The target is a bacterial RNA-binding protein.

Target sequence: MENKVTFKINGEHIELLALLKALGIAQTGGHAKMIVDSEEVTRNGITEHRRRAKCIKGDLICVGDQKIQLK

Starting binder: SNLSFDEQVAQVRRLLKRAPKLGLKRAERLLDNYDDQLIEIEDAIAAGVPGADDPDTLARAAQLDIEIDKLADLIDRAEADIAAQ

Predicted starting complex, target first:
């Protein structure tokens, strides 16, 4: 069974750092920065290098084996 | 550098015109530096550090946010231009 969760965006977008903190994947902005800088995050199948990428409804974010479907 | 955020971005913009690949590397480095500064401010505020949210610091964070957006746009544009030749 894949580790997939749904996250509802309360606006037009959520910044990647904020998403990682909201899900508890990162405890601080610095922790989230390390995760992104380590190339552990993909957005719609492409490695996301931008710490403050503006993630939108419909995006599929993967961090390791964790999948996050944005709505 | 003792330059303002705005002046530093202007330098990168000029470098992108003269030497696109070198300018791109510089833009990416500057973006990372600004991100680091903004993250430090945000983490200090979230941790409840006394005085972390003083008006001057909040103004600096707001300016960093603006300049980060500018750099992200410049990087995107430069990458597209380089790919197009």
């Amino acid at each position: 069974m894949e580790n997939k969760v749904t996250f509802k965006i309360n606006g037009e977008h959520i910044e990647l750092l904020a998403l990682l903190k909201a899900l508890g994947i990162a405890q601080t902005g610095g922790h989230a920065k390390m995760i992104v800088d380590s190339e552990e995050v993909t957005r719609n199948g492409i490695t996301e290098h931008r710490r403050r990428a503006k993630c939108i409804k419909g995006d599929l974010i993967c961090v390791g084996d964790q999948k996050i479907q944005l709505k | 550098s003792n330059l303002s955020f705005d002046e530093q971005v202007a330098q990168v913009r000029r470098l992108l015109k003269r030497a696109p690949k070198l300018g791109l590397k510089r833009a990416e480095r500057l973006l990372d530096n600004y991100d680091d500064q903004l993250i430090e401010i945000e983490d200090a505020i979230a941790a409840g550090v006394p005085g972390a949210d003083d008006p001057d610091t909040l103004a600096r964070a707001a300016q960093l946010d603006i300049e980060i957006d500018k750099l992200a746009d410049l990087i995107d544009r430069a990458e597209a231009d380089i790919a197009a030749q």

Every structure and binding effect described here is inferred by computation, and none has been measured.

Round 1 makes the substitution D35→Q in the binder's second helix, where the aspartate lies against target R51 and forms salt bridges with R51 and R52. The variant comes out behind in the prediction, and the starting design remains the running best. The model cannot place the variant reliably, probably because a neutral amide is a poor stand-in for a carboxylate between arginines.

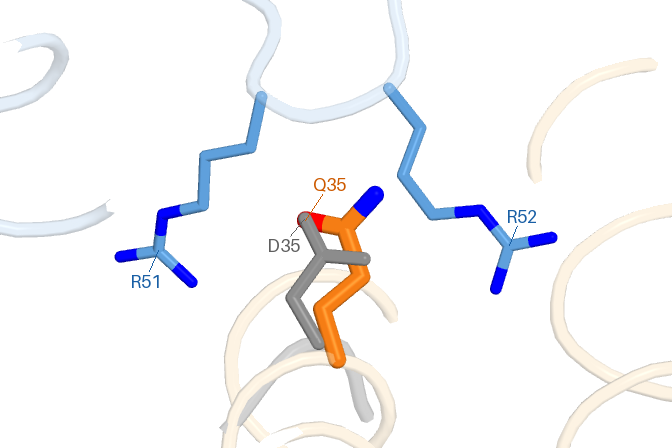
D35→Q beside target R51 and R52, with the old side chain in gray, the new one in orange and target residues in blue. In every panel, a dashed line is a polar contact in that particular model; the description keeps to bonds found in a majority of the models.

Round 2 tries L38→A + A72→Y. Binder L38 rests against target R52, while A72, on the third helix, only grazes target R50. The prediction is essentially unchanged, and the pair is not kept. A38 hardly reaches R52, whereas Y72 lies against R50 and makes hydrogen bonds, involving backbone atoms, with R50 and R52. Target R52 also gains binder D65 and I68 as partners but loses its salt bridge to D35, so gains and losses may cancel.

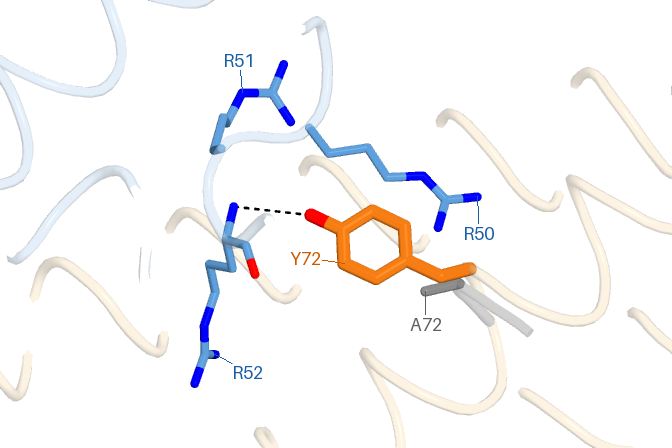
A72→Y with target R50, R51 and R52.

In round 3, D35→Q + E42→Y replaces the aspartate that bridges target R51 and R52 and a second-helix glutamate that also pairs with R52. The modelled interface deteriorates sharply, leaving no dependable pose. The drop is larger than with D35→Q alone, suggesting that losing the charge at 42, or adding a ring there, has its own cost.

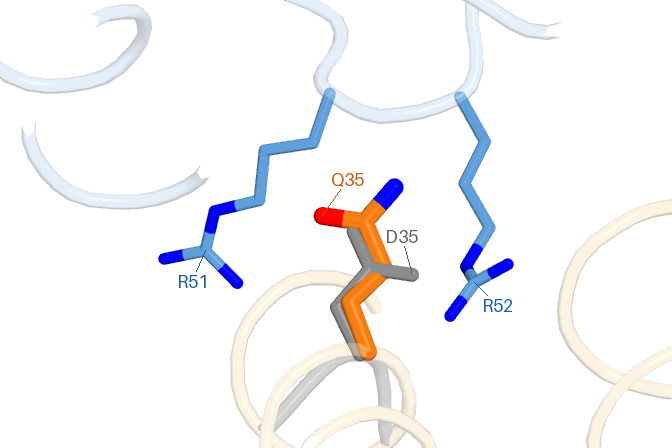
D35→Q near target R51 and R52, with the variant laid onto the earlier design's pose.

Round 4 brings L38→W + D43→L. Binder L38 contacts target R52, and D43, further along the second helix, sits against target G29 and hydrogen-bonds to the backbone of G29 and G30. The pair is predicted to destabilize the complex severely, and no clear binding mode emerges. Leucine's side chain cannot accept hydrogen bonds and tryptophan may crowd R52, so either could be responsible.

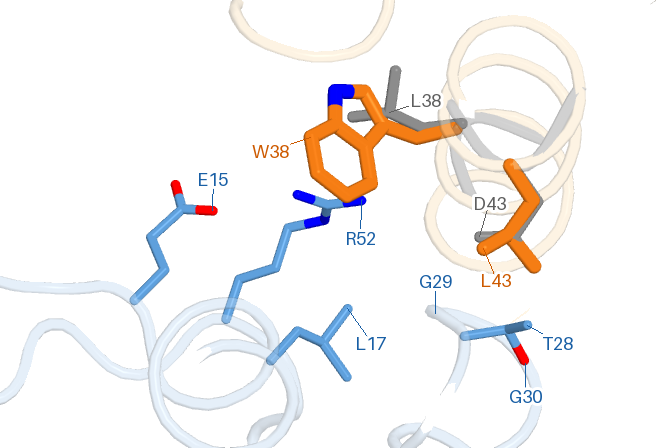
L38→W + D43→L superimposed on the earlier pose, with target E15, L17, T28, G29, G30 and R52.

Round 5 tests E28→L at a second-helix position with no persistent target contact. The modelled interface improves, and this becomes the running best. L28 makes no lasting contact either, but other residues shift. Binder D32 gains a salt bridge to target K33, although it also nears target D37, and binder E42 nears target E15. Target R51 loses its backbone hydrogen bond with D32 and its salt bridge with D36, and binder D43 eases away from G29. These mixed changes do not explain the gain.

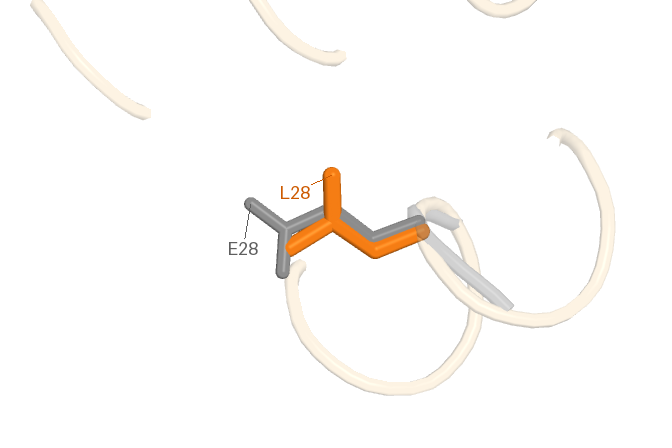
E28→L, with the old binder laid onto the new pose and no target residue near enough to draw.

Round 6 introduces A72→L, where the alanine now rests against target R50. The predicted effect is strongly negative. The binder has no settled placement, so there are no contacts to explain the loss, though leucine may fit poorly beside R50.

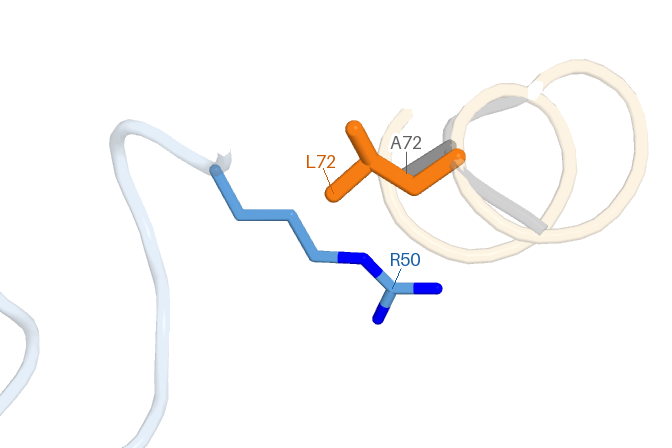
A72→L and target R50, with the variant overlaid on the earlier pose.

Round 7 turns two binder acids into amides with D32→N + D65→Q. D32 forms salt bridges with target K33 and R51 but lies close to target D37, and D65, on the third helix, lies close to target E15. The variant is predicted to bind more tightly and takes over as the running best.

N32 settles against R51, and Q65 just brushes R52. Binder D35 now packs against R52, D36 regains its bridge to R51, and D43 closes in on G29 again. Binder E42 is no longer near E15, while salt bridges from D43 to target K21 and from D69 to target K54 disappear. Relief of like-charge repulsion is a plausible cause, though neither substitution is tested alone.

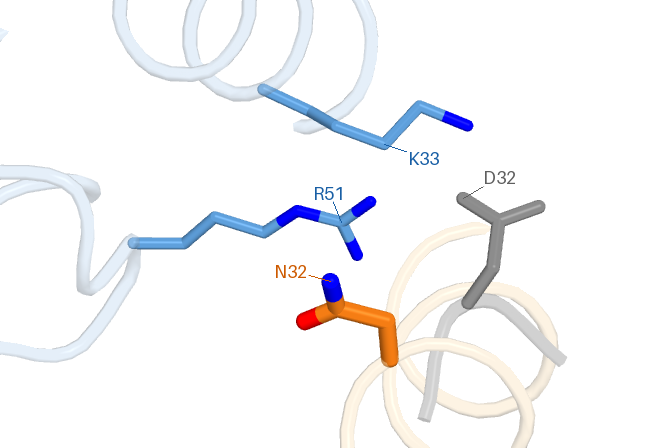
D32→N with target K33 and R51.

Round 8 combines N32→Y + D76→V. The asparagine lies against target R51, and the aspartate, on the third helix, pairs with target R50. This design falls far behind in the prediction. Y32 keeps the R51 contact and adds a hydrogen bond to the backbone of target H49, but V76 scarcely reaches R50, and binder I75 loses its packing there too. The loosened hold on R50 is the likelier cause, although the tyrosine could contribute.

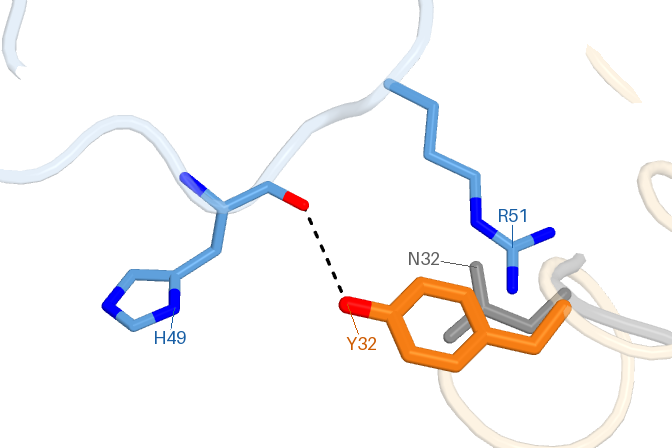
N32→Y with target H49 and R51.

In round 9, D35→T + D43→G removes the carboxylates that engage target R51 and R52 and the target backbone at G29 and G30. Much weaker binding is predicted, with no trustworthy pose. Threonine has no charge and glycine no side chain, so presumably neither anchor survives, and glycine may also loosen the helix.

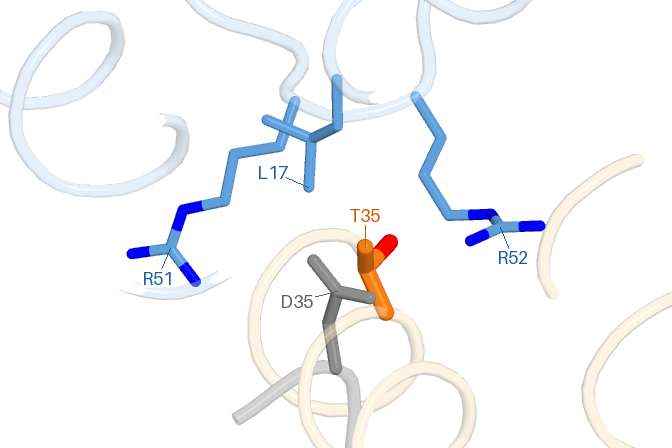
D35→T with target L17, R51 and R52.

Round 10 applies A72→L to the current running best, in which the alanine only skims target R50. The modelled interface deteriorates badly. L72 finds no stable partner and binder I75 comes away from R50, suggesting that leucine disturbs the local packing and adds nothing in return.

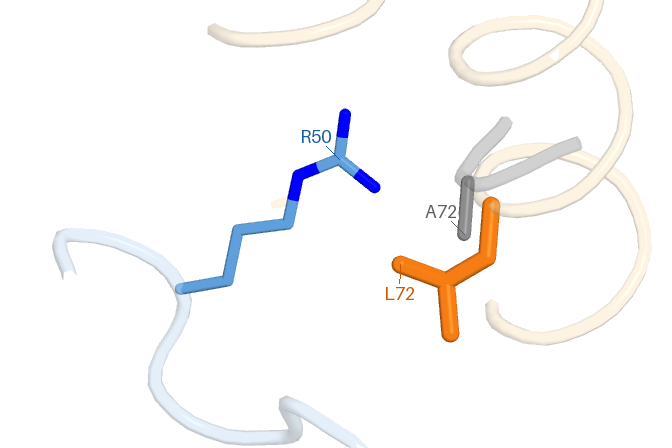
A72→L beside target R50.

Round 11 uses D35→W + E42→W, replacing the binder acids that share target R52, with D35 also bridging to R51. A large destabilization of the complex is predicted, and the binder's position becomes uncertain. Lost charge pairing probably matters, perhaps compounded by the bulk of the indole rings.

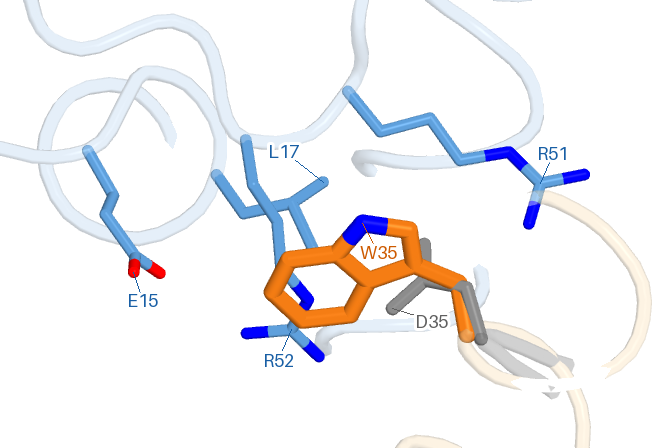
D35→W placed on the earlier pose, with target E15, L17, R51 and R52.

Round 12 changes the same partners of target R51 and R52 through D35→N + E42→M. The predicted effect is heavily negative, again without a well-defined pose. These side chains are close in size to the originals, which points to charge as the main thing lost.

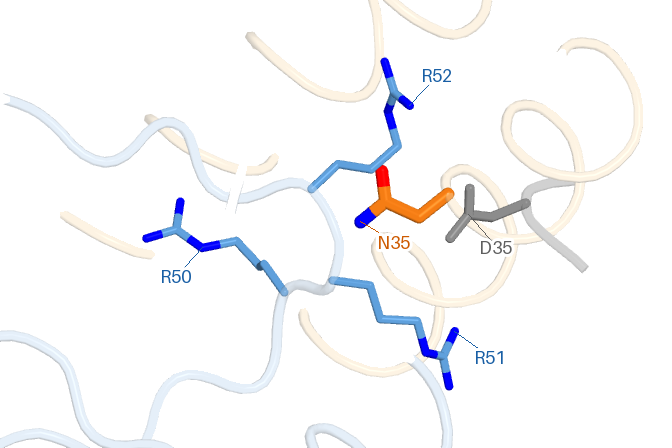
D35→N with target R50, R51 and R52.

Round 13, D35→E + D43→S, lengthens the acid facing target R51 and R52 and puts a small hydroxyl in place of the acid bonded to target G29 and G30. The variant comes out far behind in the prediction and cannot be placed with confidence. Charge at 35 is preserved, so the extra length, the change at 43, or both may be to blame.

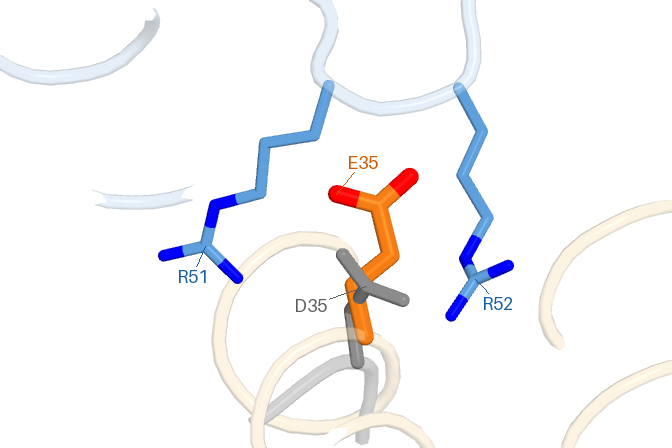
D35→E near target R51 and R52, with the variant superimposed on the earlier pose.

Round 14 makes A72→V, where the alanine has only glancing contact with target R50. The design is predicted to bind more weakly. Valine touches R50 just as lightly, so the contacts offer no explanation, although its β-branched side chain is generally less comfortable in a helix.

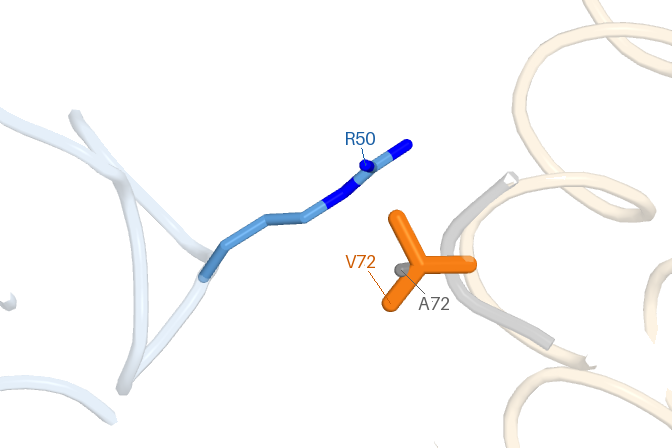
A72→V beside target R50.

Round 15 pairs D43→L + E79→S. Binder D43 holds the target backbone at G29 and G30, and E79, on the third helix, forms a salt bridge with target R50. The modelled interface deteriorates greatly, and no reliable arrangement is found. Leucine at 43 is shared with round 4, making the lost backbone hydrogen bonds a reasonable suspect, but the lost charge at 79 may also count.

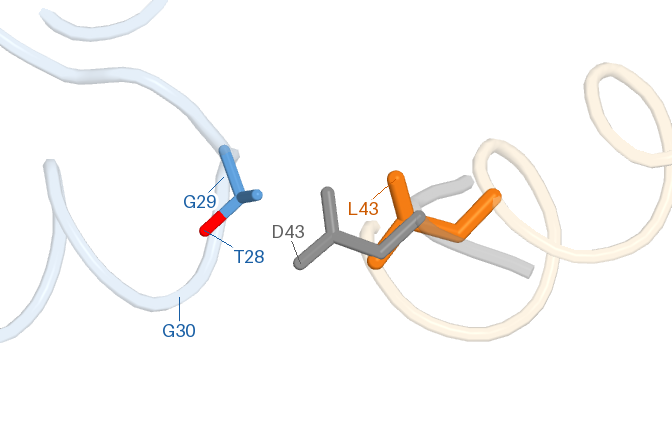
D43→L with target T28, G29 and G30.

Round 16 alters the third helix with T57→V + I75→E. The threonine has no sustained target contact, and the isoleucine leans on target R50. The pair is predicted to stabilize the complex and is carried into the running best. V57 still has no steady partner, while E75 keeps the packing against R50 and adds a salt bridge to it. That bridge is the likely source of the gain, though an indirect contribution from V57 cannot be excluded.

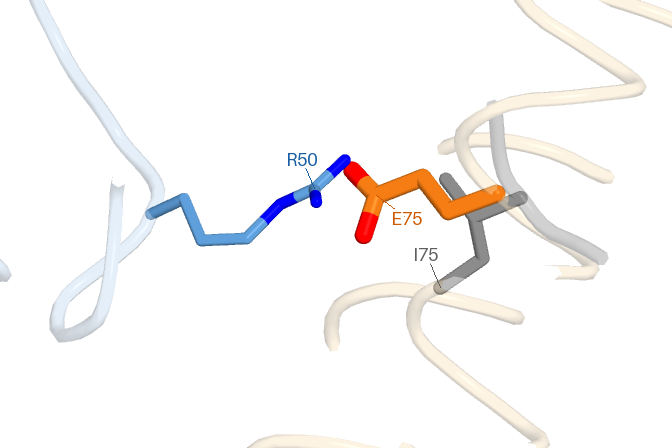
I75→E beside target R50.

Round 17 tests A72→L with binder E75 now in place, the alanine still only brushing target R50. The predicted effect is negative. L72 does pack against target R50 and R52 this time, but binder D69 comes close to the like-charged target E15. That repulsion, or an awkward fit, may outweigh the added contact.

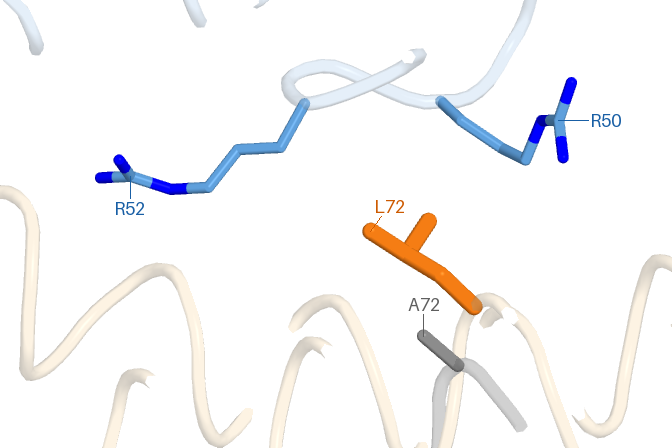
A72→L with target R50 and R52.

Round 18 trims a second-helix residue with no consistent target contact, L31→A. The prediction hardly moves, and the running best stays as it is. A31 does not engage the target either, so this side chain seems to matter little to the interface.

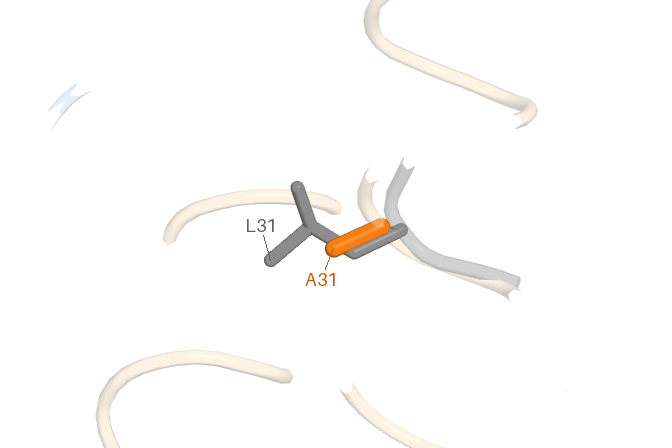
L31→A, with no target residue close enough to show.

Round 19 joins L22→R + A72→L. Binder L22, on the second helix, has no steady partner on the target, and A72 lightly touches target R50. The variant comes out behind in the prediction. R22 remains unengaged, and L72 again lies against target R50 and R52. The resemblance to round 17 suggests that the leucine is responsible, though its contacts do not show why.

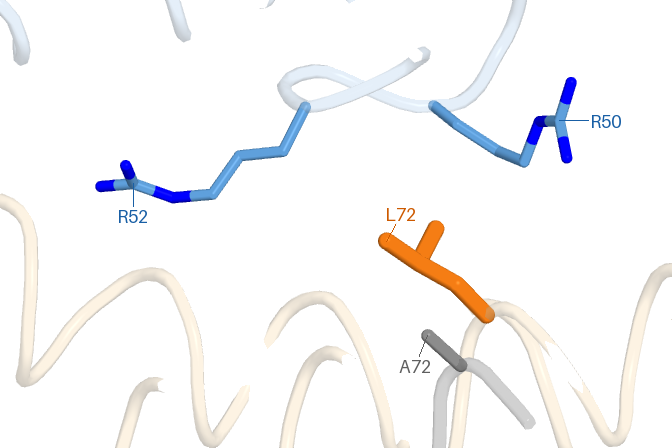
A72→L in the double variant, with target R50 and R52.

The best design overall is the one from round 16, carrying E28→L + D32→N + T57→V + D65→Q + I75→E. It comes out far ahead of the starting design in the prediction, and its interface is modelled with confidence.

Final binder: SNLSFDEQVAQVRRLLKRAPKLGLKRALRLLNNYDDQLIEIEDAIAAGVPGADDPDVLARAAQLQIEIDKLADLEDRAEADIAAQ

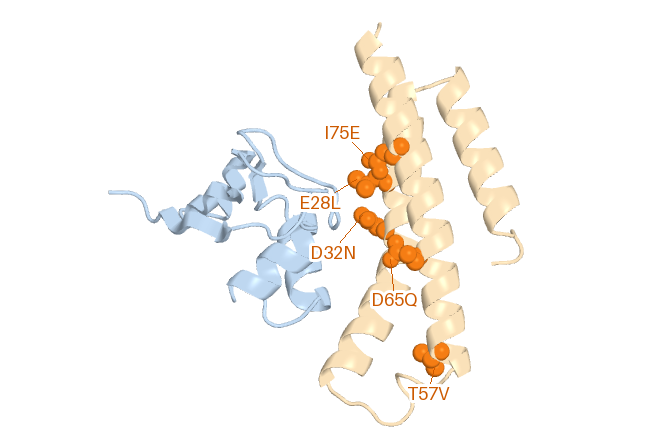
The whole final complex, with the target in pale blue, the binder in pale orange and the side chains that differ from the start as orange spheres.

Against this target, the predictions favor a binder with well-placed carboxylates facing the arginine loop, R50 to R52. On the binder's second helix, D35 bridges target R51 and R52, E42 pairs with R52, and D36 links K33 and R51. On the third helix, E75 and D76 hold target R50. Binder D43 adds an anchor on the target backbone at G29 and G30 and lies against T28. The case for aspartate at 35 is the most direct, since D43, E42 and D76 are only replaced alongside other residues and D36 is never varied.

Around these acids, the favored design keeps aliphatic side chains at binder L38, against target R52, and at the untested I39, against target L17, G29 and K33. It has neutral amides at binder positions 32 and 65, where acids would sit near target D37 and E15, and leucine at 28, for reasons the contacts leave unclear. Alanine suits binder position 72: leucine and valine both do worse, and tyrosine only breaks even when paired with L38→A. The predictions argue against larger aliphatic residues there, and above all against trading the acids that face the arginine loop and the glycine backbone for neutral or bulky side chains.